Client: The site on this DeoR/GlpR family transcription regulator from Pseudomonas aeruginosa mixes acidic and basic side chains with a few hydrophobic ones. How does a binder suit all three?

The target is: PPPSGEHENAFQTRMNEHAQEKRAVARYAAGLFGPGDSIFIDTGTTTLLFARELARQSHLTVITNSLLIAGSVGASGNRAFMIGGEYRPESEQNVGALAIEQIARFNAEHAVITVGALNGDGAMDFSIEEAEIARAMIAQARQLTVIADSSKLGRRALFQVFPLSRINRLVVDRKPTGELWEALQQARVEVHEAPLRTPQA

The starting 72-residue minibinder is: MSKKLRPVMEDTYDRLVEKYNNTDDGEEREELLDMIKRMKKLYKKAIKAGNGSYDEEVAALIHKAGMMFLGK

Structure prediction before any mutation:
């Protein structure tokens, strides 16, 4: 019989997709934060890489619904608050009403959120449960930084999570062009282009 | 198919095809191909119907494809 597919789930597979771009975005975004910062971080492959970069620092406070993110940042001189809720094993995250209620008990200076798609209509996702988590974190944060590799730009998904006007900063590996670029400018989004790392010549 | 769902389905299909063309793993390639065929078949049915009678089925397939292959 064929081997079980349970050894490789969709989240683990996506960790390896566009990995160079995701790492570049994660490294750049981690440099925007420092000691004393409080940060909500949602669950996603790019935000996990971001959390791993943040774990090189200390004296951060992170609030997350991701077991993997909490484990990464909490293993190094940082405080990690893990939001409880209904467990989703594929991405090792907690979701649902209890998670939303817990998020509402925190205030943070920042939220760092990733997306399934970003276009002129806003940030989009395929999962209502994940969209609700992101919205809850954004509501309790002073500033929103969206991080995404360029494969998400100009794409579509089922659910609008938030409009472009909610975004303070966007970190991408390649600046968008055309309609999305114009919409981001109209929304006054600060766009950062993370350089891809290359070996020195 | 509703005006709102059609572009989402078309883009989801395009993203799956792009991923299929860039995936070397045999098991993942088979799963992608199956999903691509399912989306193409349902798209043709929904377009031919010319109304929203397939919208729930279309949304469910987009959701499944997104969660399996295109999530964050």
């Amino acid at each position: 019989p064929p081997p079980s597919g349970e050894h490789e789930n969709a989240f683990q597979t996506r960790m390896n997709e566009h990995a160079q771009e995701k790492r570049a975005v994660a490294r750049y975004a981690a440099g925007l934060f420092g000691p004393g910062d409080s940060i909500f971080i949602d669950t996603g492959t790019t935000t996990l890489l971001f959390a791993r970069e943040l774990a090189r620092q200390s004296h951060l406070t992170v609030i997350t619904n991701s077991l993997l993110i909490a484990g990464s940042v909490g293993a190094s001189g940082n405080r990690a608050f893990m939001i409880g809720g209904e467990y989703r094993p594929e991405s090792e995250q907690n979701v649902g009403a209890l998670a939303i209620e817990q998020i509402a008990r925190f205030n943070a200076e920042h939220a760092v959120i990733t997306v399934g798609a970003l276009n002129g209509d806003g940030a989009m996702d395929f999962s209502i449960e994940e969209a609700e988590i992101a919205r809850a974190m954004i509501a309790q944060a002073r500033q929103l930084t969206v991080i995404a590799d360029s494969s998400k730009l100009g794409r579509r998904a089922l659910f609008q999570v938030f409009p472009l006007s909610r975004i303070n900063r966007l970190v991408v590996d390649r600046k968008p062009t055309g309609e999305l670029w114009e919409a981001l400018q109209q929304a006054r989004v600060e766009v950062h282009e993370a350089p891809l790392r290359t070996p020195q010549a | 198919m509703s005006k709102k769902l059609r572009p989402v389905m078309e883009d989801t299909y395009d993203r799956l095809v792009e991923k299929y063309n860039n995936t070397d793993d045999g098991e993942e390639r088979e799963e992608l191909l199956d999903m691509i065929k399912r989306m193409k078949k349902l798209y043709k049915k929904a377009i031919k119907a010319g109304n929203g009678s397939y919208d729930e089925e279309v949304a469910a397939l987009i959701h499944k494809a997104g969660m399996m292959f295109l999530g964050k």

Consultant: Charges need partners and greasy surfaces need cover, so placement matters. All structures and binding effects here are computed, with none measured at the bench. The baseline is always the best design so far.

Client: With L70A, how does binding compare with the baseline?

Consultant: It is predicted to be worse. Both side chains rest against target F126 from the binder's third helix, but alanine presumably covers less of the ring. Binder R15 also loses its hydrogen bond to the backbone of target R156.

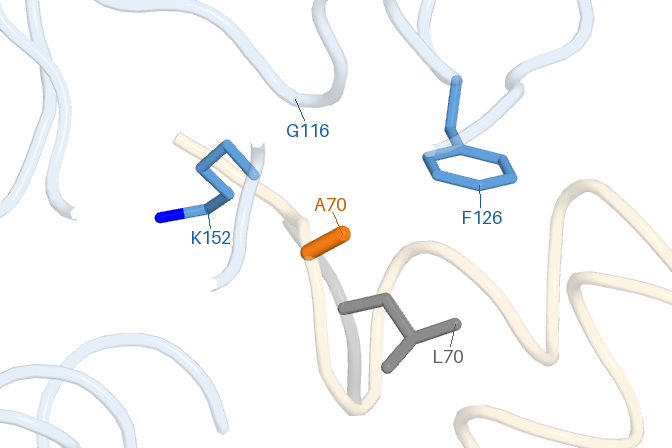
L70A near target F126, with the old side chain gray, the new one orange and target residues blue. Each close-up shows one of several predicted models, with close polar atoms joined by dashes; some don't hold up in repeat predictions, and the text doesn't count them.

Client: What does K72Y do to binding?

Consultant: Predicted binding becomes far weaker, and the binder cannot be placed reliably. Its terminal lysine forms salt bridges with target D42 and D125 and lies along T114 and V115. A bulky, neutral ring probably cannot fill that role.

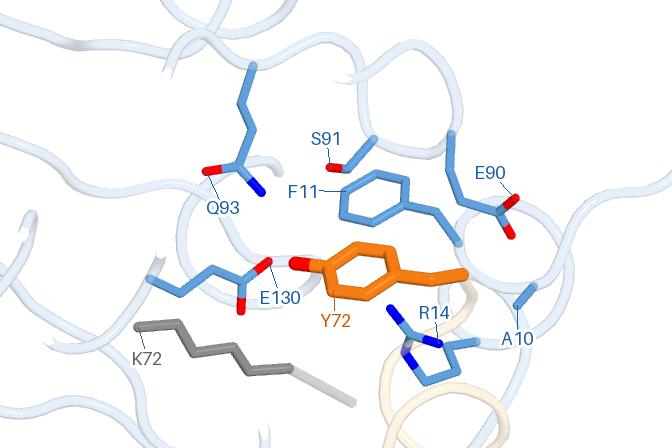
K72Y laid onto the baseline pose, near target F11, R14 and E130.

Client: What is the expected outcome of R15T+K72S?

Consultant: Likely severe impairment, with no dependable pose. Binder R15, in the first helix, hydrogen-bonds to the backbone of target G116 and R156. Short, neutral replacements probably sacrifice both that reach and the lysine's salt bridges, though their effects cannot be separated.

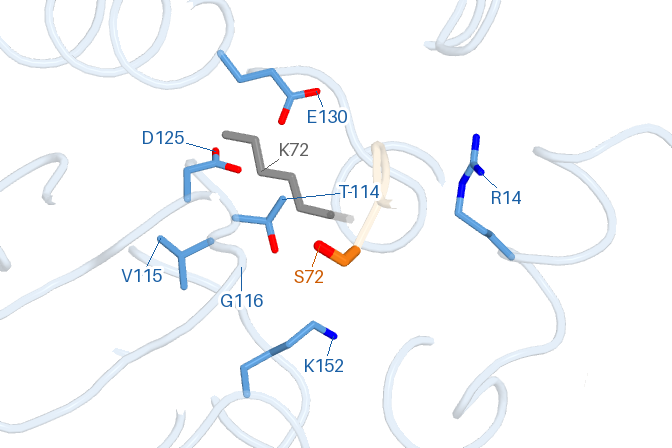
K72S near target T114, V115 and D125.

Client: Is the R15K+G66A variant worse?

Consultant: Yes, far worse in the prediction, and its placement is uncertain. Lysine keeps the charge but lacks arginine's branched array of hydrogen-bond donors. Alanine adds bulk where binder G66 just grazes target F126. Either could be responsible.

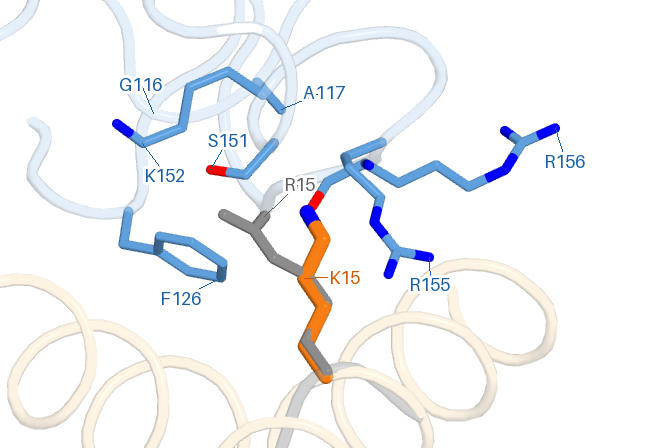
R15K laid onto the baseline pose, near target G116, R155 and R156.

Client: Does D11Y make the binder less effective?

Consultant: Yes, by prediction. This first-helix aspartate forms a salt bridge with target R155 and a hydrogen bond to the R156 backbone. Tyrosine gives up both, bonding to the target's G116 backbone and touching A117 and F126. The pose shifts and binder R15 loses its own G116 bond, suggesting that the ring displaces it.

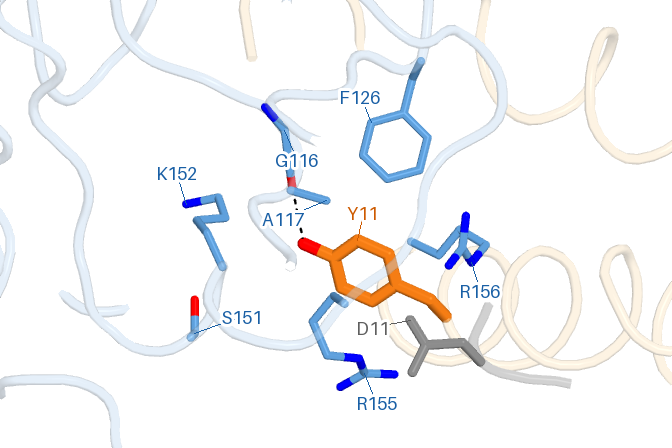
D11Y among target G116, F126, R155 and R156.

Client: How does E28V+M67H compare with the baseline?

Consultant: It is predicted to bind better and becomes the baseline. Valine removes a second-helix negative charge near target E17. In the third helix, histidine trades methionine's contact with target S127 for a hydrogen bond to E90. Less repulsion, the new bond, or both could explain the gain.

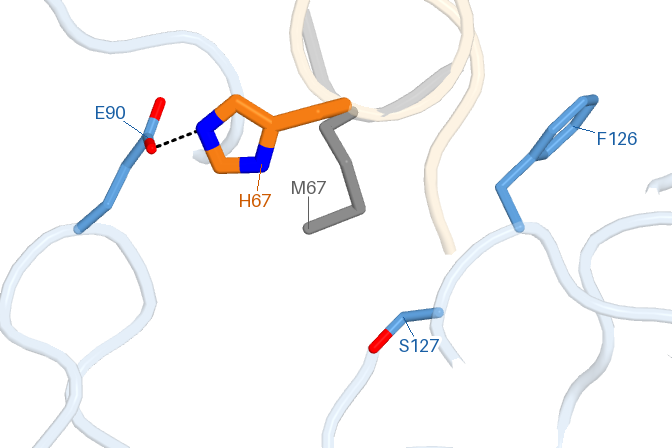
M67H near target E90, F126 and S127.

Client: What consequence does K44D have?

Consultant: Modelled binding becomes weaker. Neither residue at this second-helix position keeps a steady contact with the target, so the contacts do not explain it.

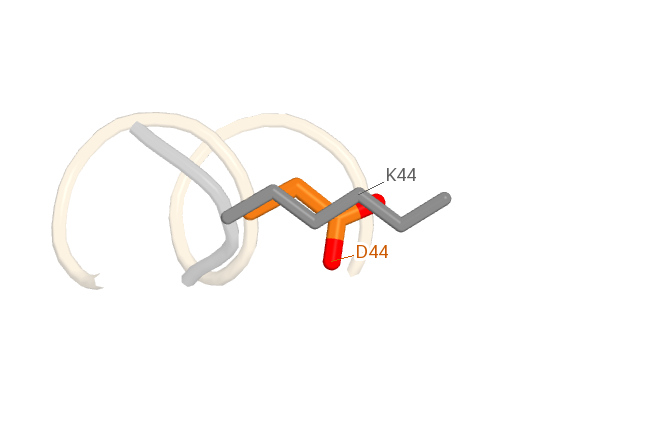
K44D, with no target residue close enough to draw.

Client: What should I expect from E27F?

Consultant: Likely comparable binding, so the baseline stays. This second-helix glutamate only brushes target P3. Phenylalanine leans on target H7, while binder K72 loses contacts with target T114 and E130, perhaps offsetting any benefit.

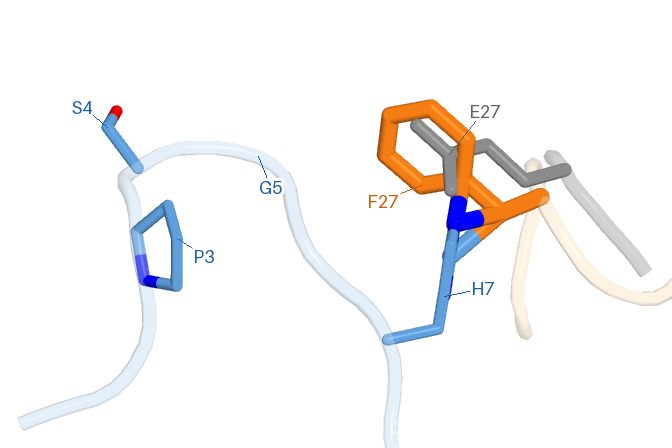
E27F near target P3 and H7.

Client: Is the E27I variant worse?

Consultant: No, it is predicted to be better and is carried forward. Isoleucine has no lasting target contact, so the benefit may be indirect: binder V28 now meets target T13, and the backbone of binder H67 hydrogen-bonds to target R14. Removing the charge seems insufficient, since phenylalanine does that too.

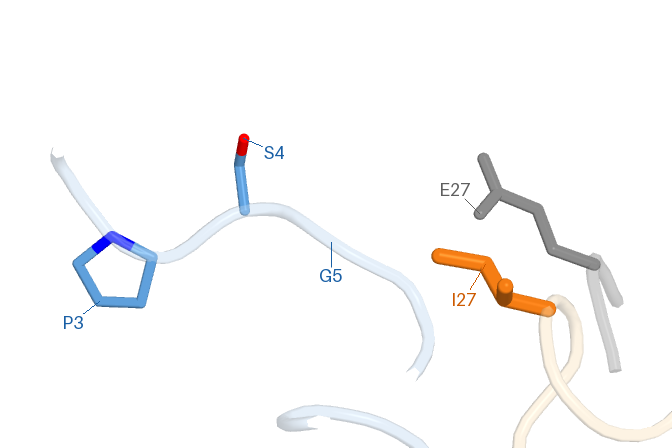
E27I near target P3, S4 and G5.

Client: On this baseline, does D11Y make the binder less effective?

Consultant: Yes, much less, according to the prediction. Tyrosine again gives up the aspartate's bonds to target R155 and R156, the pose moves, and binder R15 loses target G116. Binder D14 picks up a salt bridge with R155, apparently without compensating.

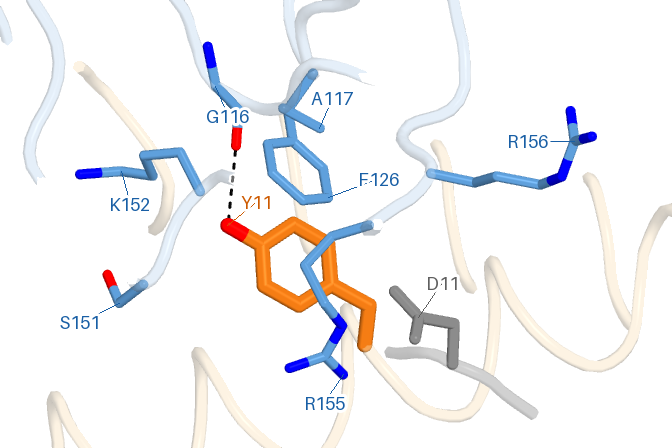
D11Y near target G116, F126 and R155.

Client: How does R15P compare?

Consultant: It is predicted to bind far worse, with no trustworthy pose. Proline cannot supply arginine's hydrogen bond to the target's G116 backbone, and it may also distort the binder's first helix.

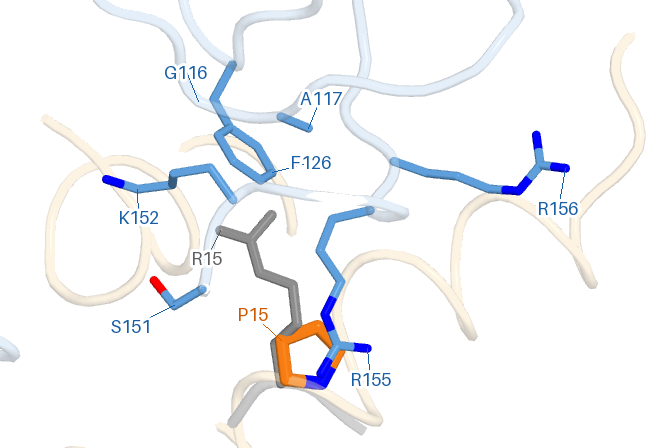
R15P laid onto the baseline pose, near target G116 and R155.

Client: What does K19Q do to binding?

Consultant: Predicted binding becomes stronger, making this the baseline. In the first helix, lysine's salt bridge with target E17 gives way to a glutamine hydrogen bond. Binder T23 also bonds to E17, and binder H67 gains contact with target A10. Neutral donors may suit this glutamate better than a lone charged partner.

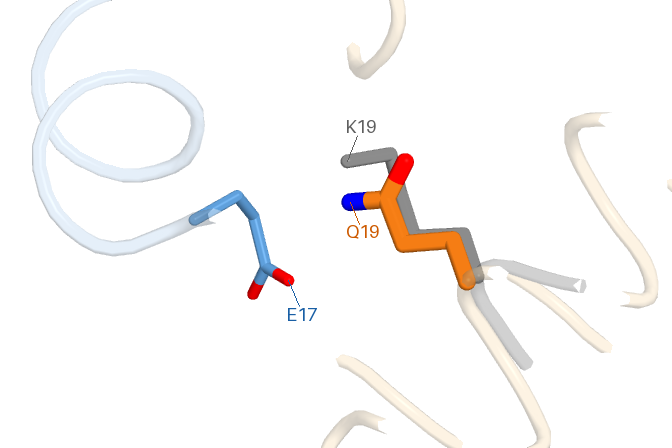
K19Q beside target E17.

Client: What is the expected outcome of R15L+K72E?

Consultant: Likely heavy impairment, and no pose is convincing. Leucine's side chain cannot hydrogen-bond to the target's backbone, and glutamate reverses the charge that pairs with target D42 and D125. Both plausibly contribute.

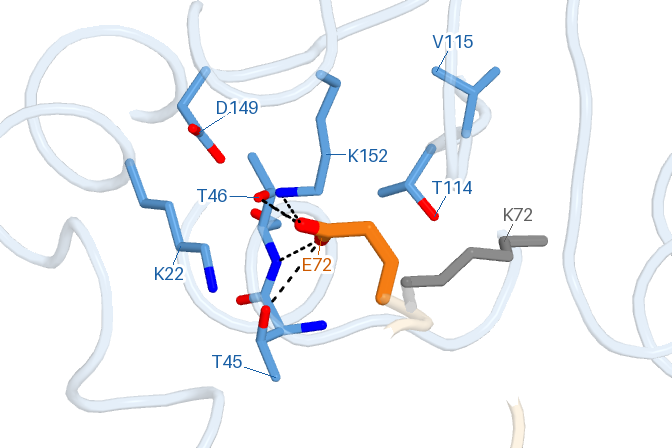
K72E near target T45, T114 and K152.

Client: Is the D11S+F69V variant worse?

Consultant: Yes, far worse in the prediction, with the binder's position unresolved. Serine cannot form the salt bridge to target R155. Binder F69, in the third helix, only skims target R14, but shrinking it might disturb the binder's own packing. Neither mutation is isolated here.

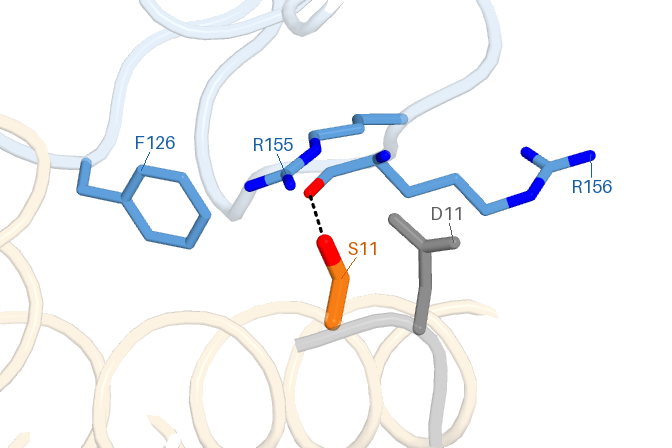
D11S near target F126, R155 and R156.

Client: Does E18N make the binder less effective?

Consultant: No, it is predicted to be about as effective, and the baseline stays. This first-helix position loses its salt bridge to target R155, and binder Q19 loses its bond to target E17. Binder D14 pairs with R155 instead, which may compensate.

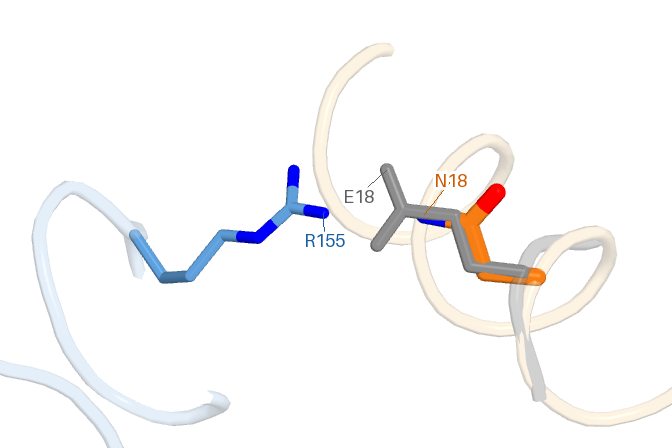
E18N beside target R155.

Client: How does G71D compare with the baseline?

Consultant: It is predicted to bind worse. Glycine, in the binder's tail, makes only glancing contacts. Aspartate gains a backbone hydrogen bond to target R14 and touches F126, but sits near the target's acidic D125 and E130. Repulsion or lost glycine flexibility probably outweighs those gains.

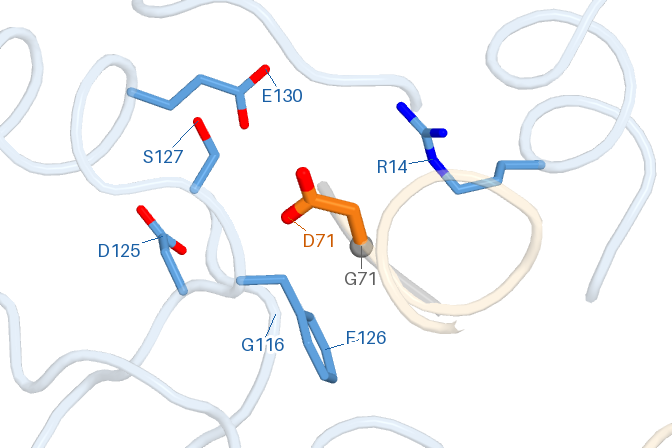
G71D among target R14, D125, F126 and E130.

Client: What consequence does D11S+E18R have?

Consultant: Modelled binding becomes much weaker. Serine keeps the hydrogen bond to the target's R156 backbone, but both salt bridges to target R155 disappear, and the new arginine puts a like charge beside it. That suggests R155 needs acidic company.

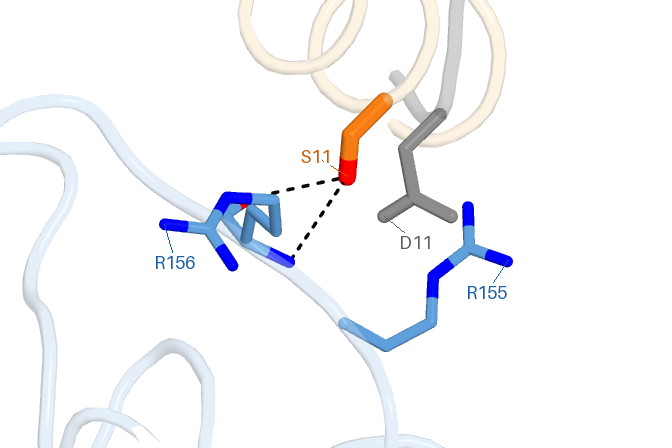
D11S beside target R155 and R156.

Client: What is expected from K72E alone?

Consultant: Likely impaired binding. Glutamate loses the salt bridges to target D42 and D125. It finds hydrogen bonds to target T45 and T46 and a salt bridge to K152, but approaches the acidic D149. The milder loss than with R15L+K72E suggests that R15L does harm of its own.

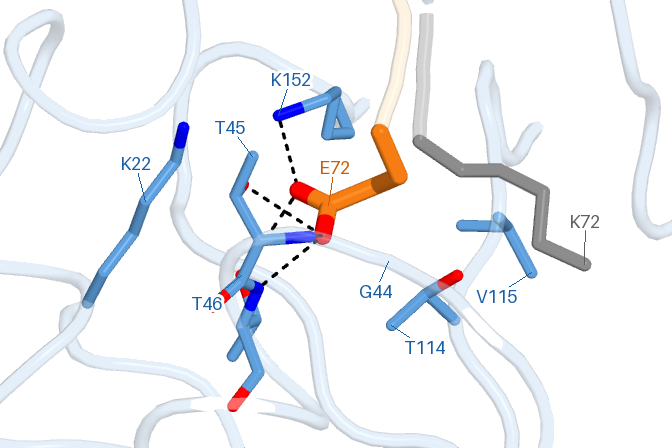
K72E near target T45, T46 and K152.

Client: Which design comes out best overall?

Consultant: The one carrying K19Q+E27I+E28V+M67H. It is predicted to bind far better than the start, with a confidently modelled interface.

Its sequence is: MSKKLRPVMEDTYDRLVEQYNNTDDGIVREELLDMIKRMKKLYKKAIKAGNGSYDEEVAALIHKAGHMFLGK

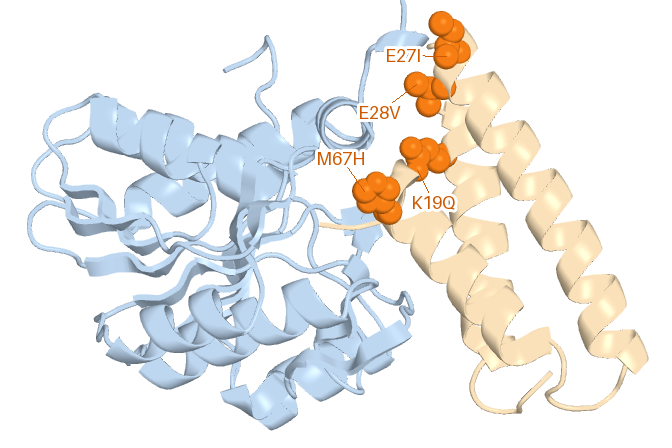
The final complex, with the target pale blue, the binder pale orange and side chains that differ from the start as orange spheres.

Client: So what does this target want from a binder?

Consultant: The predictions favor keeping three polar anchors on the binder: D11 against target R155 and R156, R15 reaching the target's backbone at G116 and R156, and K72 pairing with target D42 and D125. For R15, the evidence comes only from proline and paired mutations. They also favor hydrophobic cover for target F126, supplied by binder L70 and I62.

Around those anchors, they favor glutamine at binder position 19, isoleucine at 27, and valine at 28 together with histidine at 67, while position 18 tolerates asparagine. They disfavor tyrosine at binder positions 11 and 72, proline at 15, acids at 44, 71 and 72, and replacing the binder's acids beside target R155 with neutral and positive side chains together.